Minibinder variants against an L,D-TPase catalytic domain-containing protein

The target is an L,D-TPase catalytic domain-containing protein from Alphaproteobacteria.

Target sequence: MAQSLIVRSLSWRKTRGTLTLGSITVPCALGRSGTTRFKREGDGATPAGRFELLNVYYRPDRGHRPQTQLPLEPVTPDHGWCDDPGHVRYNRPVDLPFMASHEKMWRGDRLYDIVVVLDCNMHPAVKGWGSAIFFHIAREDYRPTEGCIAVAPEHMRLILSRLGPGDDMVVL

Starting binder: MINLKKFLSDKEFLKLLDVLQKILEKKLKEALEKNAGNKFGRKKAEYYLRRNRKIFERARESGMFTLSDIYRLAFYVKEV

In silico complex, binder last:
Amino acid sequence: MAQSLIVRSLSWRKTRGTLTLGSITVPCALGRSGTTRFKREGDGATPAGRFELLNVYYRPDRGHRPQTQLPLEPVTPDHGWCDDPGHVRYNRPVDLPFMASHEKMWRGDRLYDIVVVLDCNMHPAVKGWGSAIFFHIAREDYRPTEGCIAVAPEHMRLILSRLGPGDDMVVL
Amino acid sequence: MINLKKFLSDKEFLKLLDVLQKILEKKLKEALEKNAGNKFGRKKAEYYLRRNRKIFERARESGMFTLSDIYRLAFYVKEV
């Protein structure tokens, strides 16, 4: 039976929320602009909707392999993610070096030590409707994201241990 | 990143891709069959089979096949 991660913003603080899986509820960070049903590239908002959890990337040099039934892949230094709305690879992983606008998935900070890819504007990717909306690691102070959903590393590992293919995230 | 094509003729490069792809796809297809009644295991094997095919497809199209590609391919087989 498929499970849903339920993400709900705090009524008094739109950049913070809770993430619930069954009986587990943990705090999360959300986009600097709160949530939106009408996500656009660069708006800083976390998209509301239902998104399948696709696969997990992790830094094999920064901790043990996460326990999960979701497909797992290592992050490598040549791993990018295209965020150029005009490019055919918009909202897709790319190999670096890459000539159009992109994120580097191999970061200096710890935010992408574990990244869950959400099926958000991917099949197909509508140009400008947002890219690189992930479920990843929060900063210690839970400062706002640019639209991703973020939790503490220990919460990510606990949640992942309960997840498998077909599970999704519902952002209210 | 080091592109292995630099050390190989075109013929050698294509042969390498063909042989390696056959070996790795066999292992991933065996995982599909082994997990026919296990929806999570089968979905994972399907995912890794698709990822495997994309790497070889990209390699043939671009002439780029790197140590990072080999690492990913080995990782996929280990996961099943």

Every structure and effect on binding here is a computed estimate, and none has been measured.

The binder's Phe75, on helix 3, rests against the target's Tyr58, Leu72, Glu73 and Pro74. Does tyrosine in place of Phe75 do anything to binding?

Prediction: Yes, it weakens it greatly, and no reliable bound arrangement emerges. The added hydroxyl may be hard to accommodate in this largely nonpolar patch.

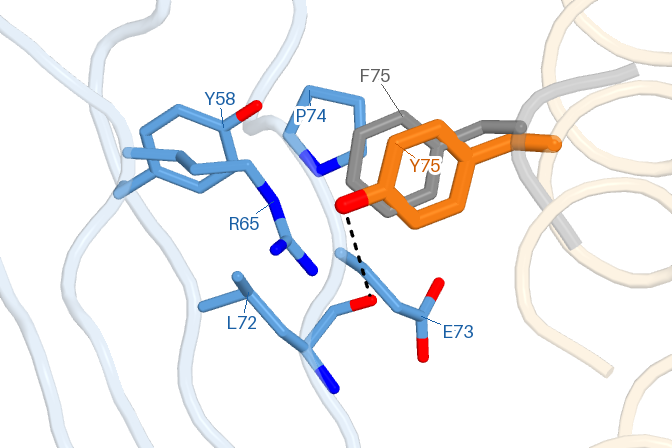
Tyrosine (orange) in place of Phe75 (gray), with target Tyr58, Arg65, Leu72, Glu73 and Pro74 (blue). Throughout, dashed lines are the polar contacts of just the one model drawn; the text goes by what most predictions agree on, which may be fewer bonds.

The binder's Arg72 hydrogen-bonds to target Thr76 and forms salt bridges with Asp78 and Asp95, while binder Glu79 pairs with target Arg65. With lysine in place of Arg72 and methionine in place of Glu79, is the mutant a weaker or stronger partner?

Prediction: Much weaker, it appears, with no dependable placement. Methionine cannot keep the salt bridge and lysine offers fewer hydrogen bonds than arginine, so either could contribute.

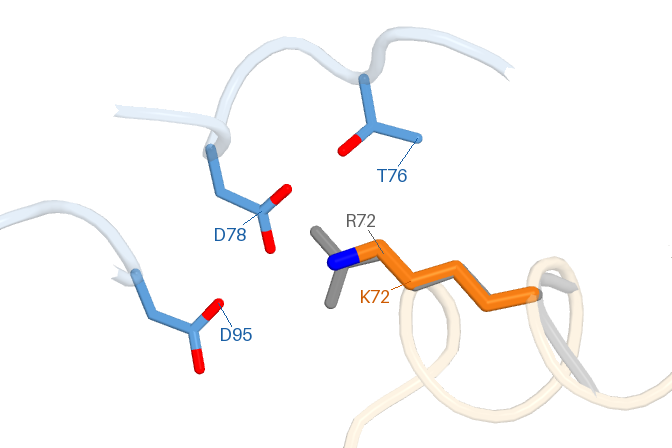
Lysine in place of Arg72, overlaid on the earlier pose, with target Thr76, Asp78 and Asp95.

On helix 2, the binder's Tyr48 lies against target Pro71 and Leu72, hydrogen-bonding to the latter's backbone. Is arginine in place of both Tyr48 and Glu79, the partner of target Arg65, an upgrade?

Prediction: No, it's a steep downgrade, and the docking becomes uncertain. Losing the ring and confronting target Arg65 with another positive charge are both plausible costs.

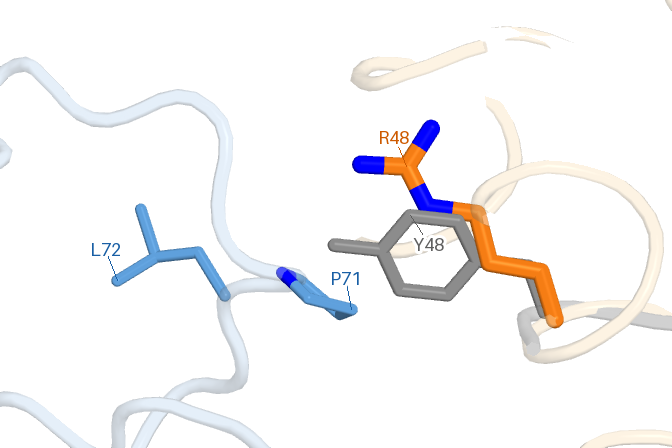
Arginine in place of Tyr48, overlaid on the earlier pose, with target Pro71 and Leu72.

The binder's Phe40 covers target Gln69, Gly164 and Pro165. What is the call on methionine in place of Phe40, with lysine in place of Glu79 opposite target Arg65: keep, cut or indifferent?

Prediction: Cut; modelled binding worsens sharply, leaving no trustworthy complex. Charge reversal beside target Arg65 is again a suspect, though the edits cannot be separated.

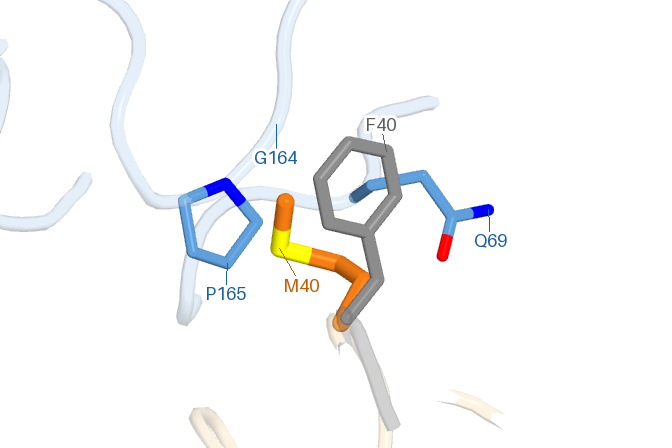
Methionine in place of Phe40, overlaid on the earlier pose, with target Gln69, Gly164 and Pro165.

The binder's Tyr47 touches target Asn55, Pro71 and Glu73, hydrogen-bonding to the first and last, and binder Arg58 pairs with target Asp95. Would binding be better or worse with phenylalanine in place of Tyr47 and lysine in place of Arg58?

Prediction: Better, and both edits are carried forward. The ring's packing and the salt bridge survive, suggesting that the hydroxyl's hydrogen bonds are dispensable.

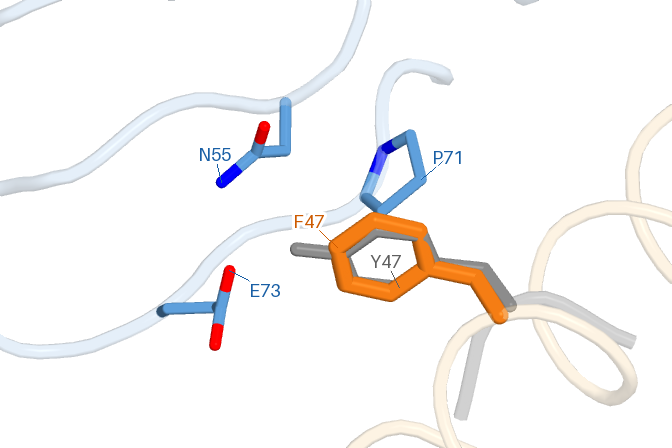
Phenylalanine in place of Tyr47, with target Asn55, Pro71 and Glu73.

The binder's Arg51 pairs with target Glu73, its Tyr71 leans on target Pro74 and Thr76, and its Arg72 holds target Thr76, Asp78 and Asp95. Do methionine in place of Arg51, arginine in place of Tyr71 and aspartate in place of Arg72 affect binding?

Prediction: Yes, they weaken it severely, and the binder finds no convincing position. Probably this acidic surface loses its positive partners and repels the new aspartate.

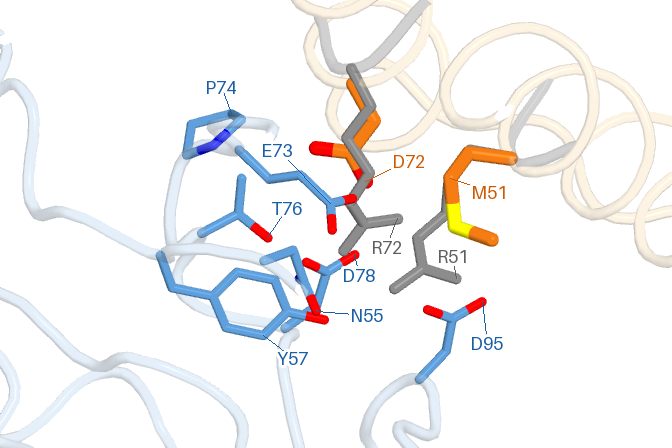
Aspartate in place of Arg72 and methionine in place of Arg51, overlaid on the earlier pose, with target Glu73, Asp78 and Asp95.

The binder's Tyr76 touches and hydrogen-bonds to target Glu73, while its Tyr48 and Arg72 keep the contacts described above. Do arginine in place of Tyr48, lysine in place of Arg72 and phenylalanine in place of Tyr76 make a weaker or stronger partner?

Prediction: Weaker, it appears, and the binder sits differently. Its Arg48 pairs with target Asp78, its Lys72 meets target Pro77 and Trp106, and its Phe76 has no lasting contact. The original residues likely help set the orientation.

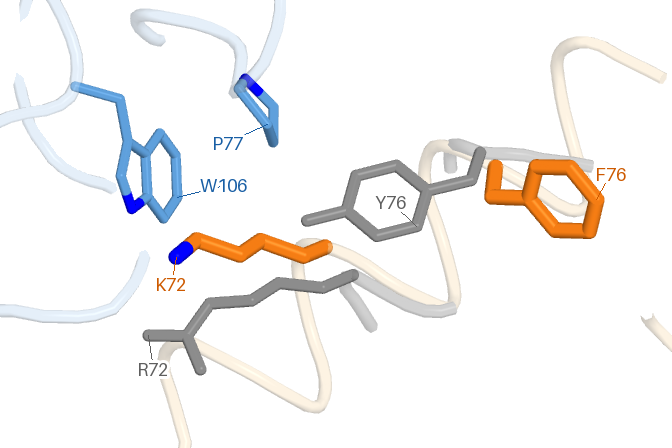
Lysine in place of Arg72 and phenylalanine in place of Tyr76, with the earlier binder overlaid on the mutant's pose beside target Pro77 and Trp106.

The binder's Lys54 has no consistent contact with the target. Is aspartate in place of Lys54 an upgrade over the best design so far?

Prediction: Yes, it's an upgrade, and it stays. Aspartate has no regular partner either, so contacts do not explain the gain.

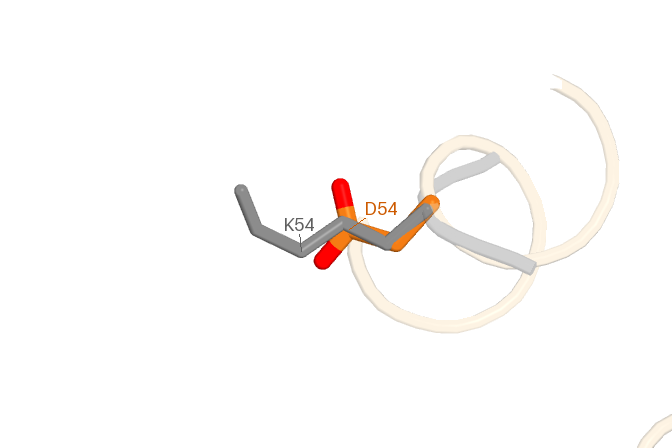
Aspartate in place of Lys54, with no target residue near enough to draw.

The binder's Lys58 forms a salt bridge with target Asp95. Arginine in place of Lys58: keep, cut or indifferent?

Prediction: Cut; expected binding worsens. The bridge persists, and although binder Ser68 stops packing against target Thr76, the cause is unclear.

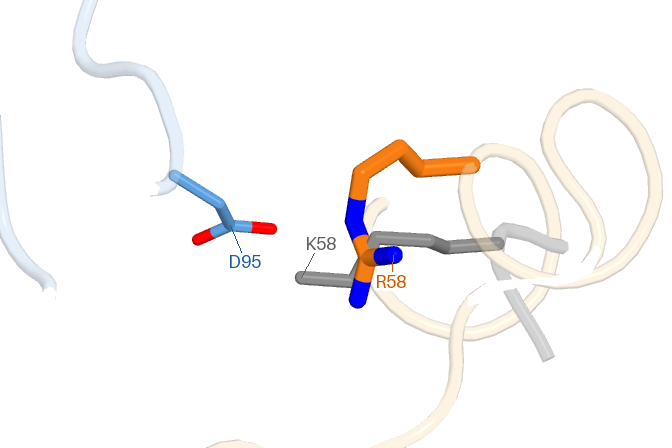
Arginine in place of Lys58, with target Asp95.

The binder's Lys44 touches target Pro71, its Phe75 fills the patch around target Leu72, and its Glu79 pairs with target Arg65. Would it bind better or worse with glycine in place of Lys44, glutamate in place of Phe75 and leucine in place of Glu79?

Prediction: Far worse, apparently, with no credible docking. A charge in a nonpolar patch, a lost salt bridge and a helix-loosening glycine could all contribute.

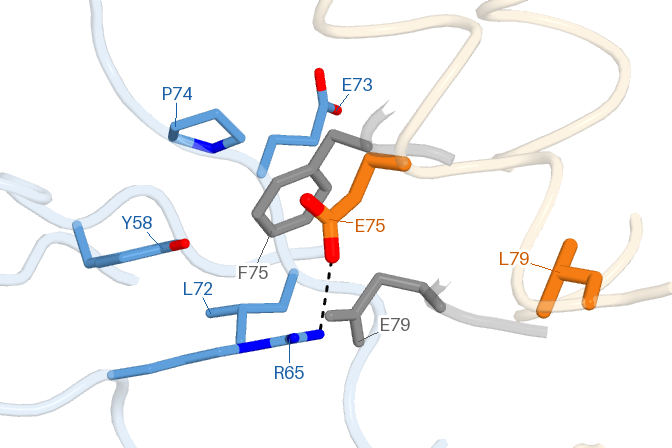
Glutamate in place of Phe75 and leucine in place of Glu79, with target Tyr58, Arg65 and Leu72.

The binder's Phe47 sits against target Asn55, Pro71 and Glu73, and its Lys58 pairs with target Asp95. Do tyrosine in place of Phe47 and arginine in place of Lys58 change binding at all?

Prediction: Yes, they weaken it greatly, although the bridge remains and hydrogen bonds to target Asn55 and Glu73 return. The arginine alone costs less, which implicates the hydroxyl. Its bonds may not repay the cost of shedding water.

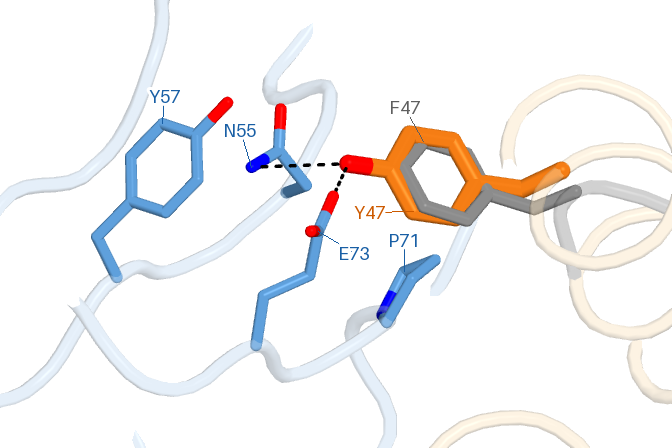
Tyrosine in place of Phe47, with target Asn55, Tyr57, Pro71 and Glu73.

The binder's Asp69 lies near target Asp95, another negative charge. With histidine in place of Asp69, is the mutant a weaker or stronger partner?

Prediction: Stronger, it appears, and the edit is retained. Histidine touches and hydrogen-bonds to target Asp95, presumably replacing repulsion with attraction. Binder Lys58 leaves that aspartate for target Arg89 and the Pro93 backbone, while binder Glu61 pairs with target Arg89.

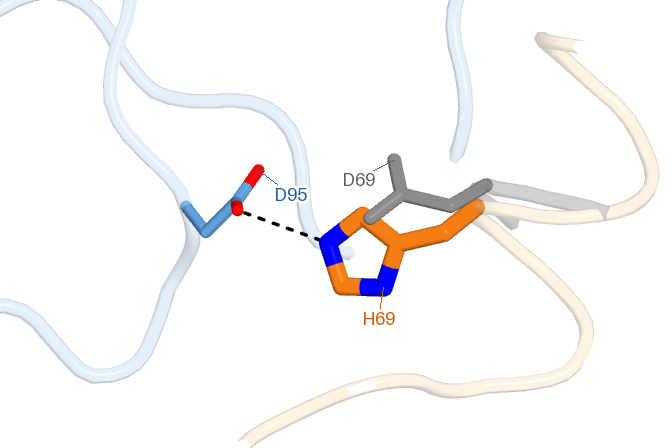
Histidine in place of Asp69, with target Asp95.

The binder's Lys39 has no stable contact, its Phe40 covers target Gln69, Gly164 and Pro165, and its Lys58 meets target Arg89 and Pro93. Are tyrosine in place of Lys39, valine in place of Phe40 and arginine in place of Lys58 an upgrade?

Prediction: Yes, an upgrade, and all three carry forward. Tyrosine and valine share target Pro165, with valine also touching Gln69. Arginine reaches target Asp95 while lying against target Arg89, which now pairs with binder Asp54 instead of Glu61. Binder Met64 also meets target Pro97. Either packing or charge pairing may help, and no single edit earns the credit.

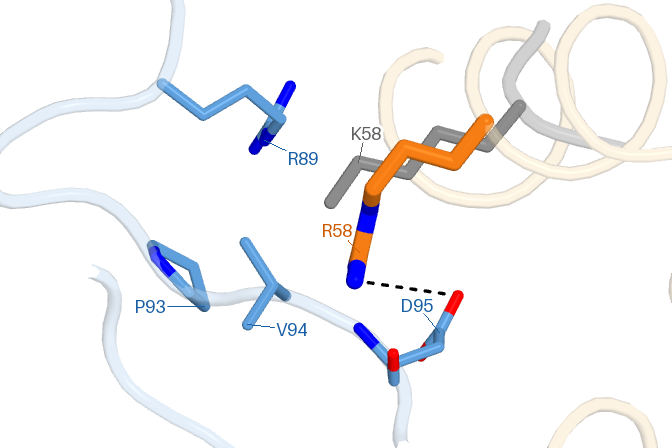
Arginine in place of Lys58, with target Arg89, Pro93, Val94 and Asp95.

The binder's His69 bonds to target Asp95, and its Arg72 now engages target Asp78, His79 and Asp95. Asparagine in place of His69 with lysine in place of Arg72: keep, cut or indifferent?

Prediction: Indifferent; computed binding is about flat, and neither is adopted. Asparagine preserves the hydrogen bond, lysine bonds to target Thr76 and His79, and binder Thr66 bonds to target Asp78, perhaps offsetting the lost salt bridges.

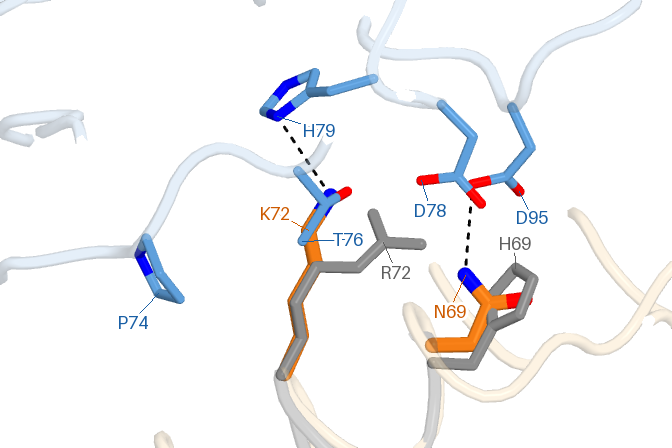
Lysine in place of Arg72 and asparagine in place of His69, with target Thr76, Asp78, His79 and Asp95.

The binder's Phe47 touches target Asn55, Pro71 and Glu73, its Asp54 pairs with target Arg89, and its Phe75 contacts target Tyr58, Leu72 and Pro74. Would binding be better or worse with tyrosine in place of both Phe47 and Phe75, and glutamate in place of Asp54?

Prediction: Worse, apparently. The tyrosines add hydrogen bonds to target Asn55, Glu73, Arg65 and the Leu72 backbone, but glutamate loses the bridge and only grazes target Pro93. Binder Tyr48 also loses its packing, and the new bonds seem not to compensate.

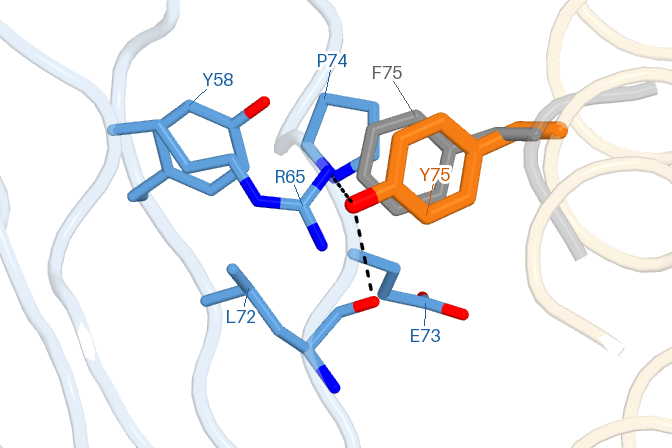
Tyrosine in place of Phe75, with target Arg65, Leu72, Glu73 and Pro74.

The binder's Lys44 rests on target Pro71. Does phenylalanine in place of Lys44 do anything to binding?

Prediction: Yes, it weakens it. The ring reaches target Gln69 and Leu70 as well as Pro71, so the contacts offer no clear explanation.

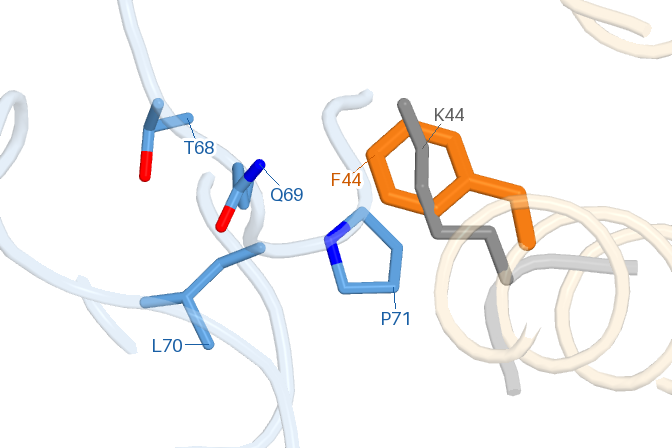
Phenylalanine in place of Lys44, with target Thr68, Gln69, Leu70 and Pro71.

The binder's Phe47 and Arg51 both press on target Glu73, the arginine forming a salt bridge there and bonding to target Tyr57. Do glutamate in place of Phe47 and methionine in place of Arg51 make a weaker or stronger partner?

Prediction: Much weaker, it appears, with no settled binding mode. Target Glu73 probably faces a like charge just as it loses its positive partner.

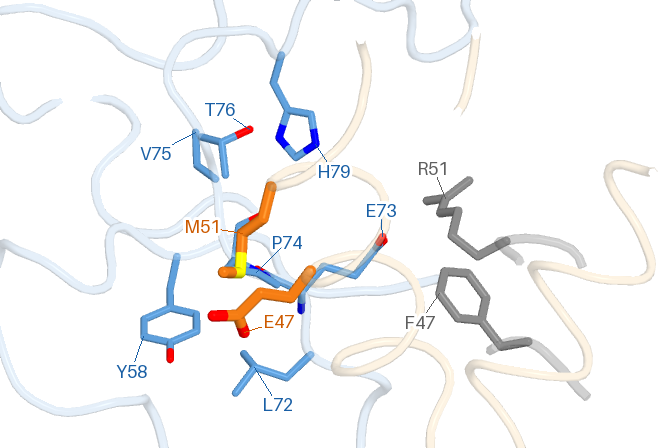
Glutamate in place of Phe47 and methionine in place of Arg51, overlaid on the earlier pose, with target Leu72, Glu73 and Pro74.

The binder's Asp18, on helix 1, makes no sustained target contact. Is glutamate in place of Asp18 an upgrade?

Prediction: No, it's a sideways move and is not kept. Glutamate has the same charge and likewise lacks a partner, which probably explains the similarity.

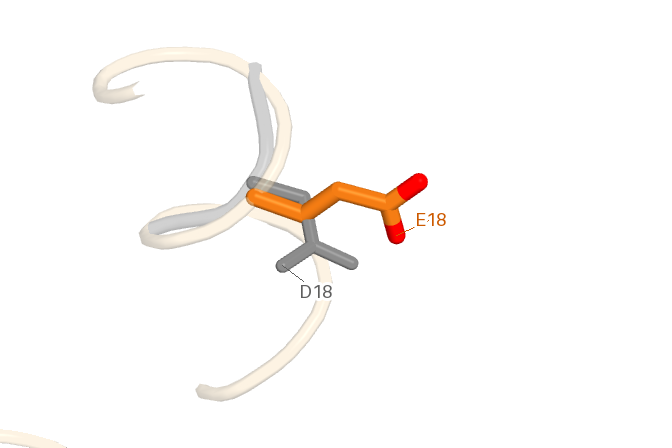
Glutamate in place of Asp18, with no target residue near enough to draw.

The best design overall carries Tyr39, Val40, Phe47, Asp54 and His69, with position 58 back at arginine. It is predicted to bind far better than the start, through a confidently modelled interface.

Final binder: MINLKKFLSDKEFLKLLDVLQKILEKKLKEALEKNAGNYVGRKKAEFYLRRNRDIFERARESGMFTLSHIYRLAFYVKEV

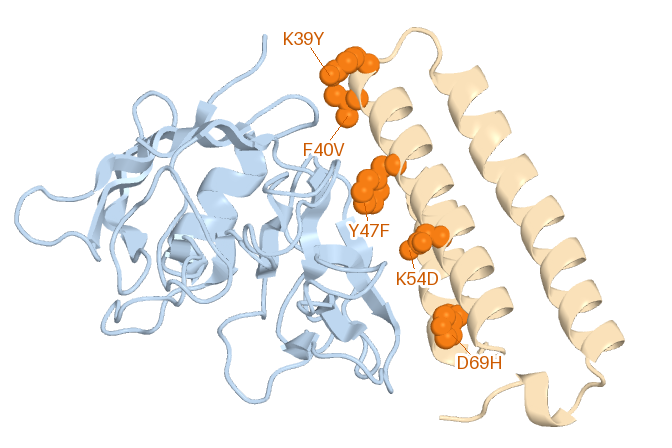
The final complex, with the target pale blue, the binder pale orange and side chains that differ from the start as orange spheres.

The predictions favor aromatic side chains on binder helices 2 and 3 around the target's Pro71 to Pro74 stretch: phenylalanine at 47 and 75, with tyrosines retained at 48, 71 and 76. Binder Tyr39 and Val40 cover target Pro165. Around this core they favor complementary charges, with binder Arg51 facing target Glu73, binder Asp54 facing target Arg89 and binder Glu79 facing target Arg65, though positions 51 and 79 are only ever edited alongside others.

Near the target's Asp78 and Asp95, the favored binder has a neutral hydrogen-bonding residue at 69 and positive ones at 58 and 72, where the choice between lysine and arginine may depend on the neighbors. The predictions argue against hydroxyls on rings 47 and 75, phenylalanine at 44, and combinations that put acids in the aromatic core or remove binder Glu79.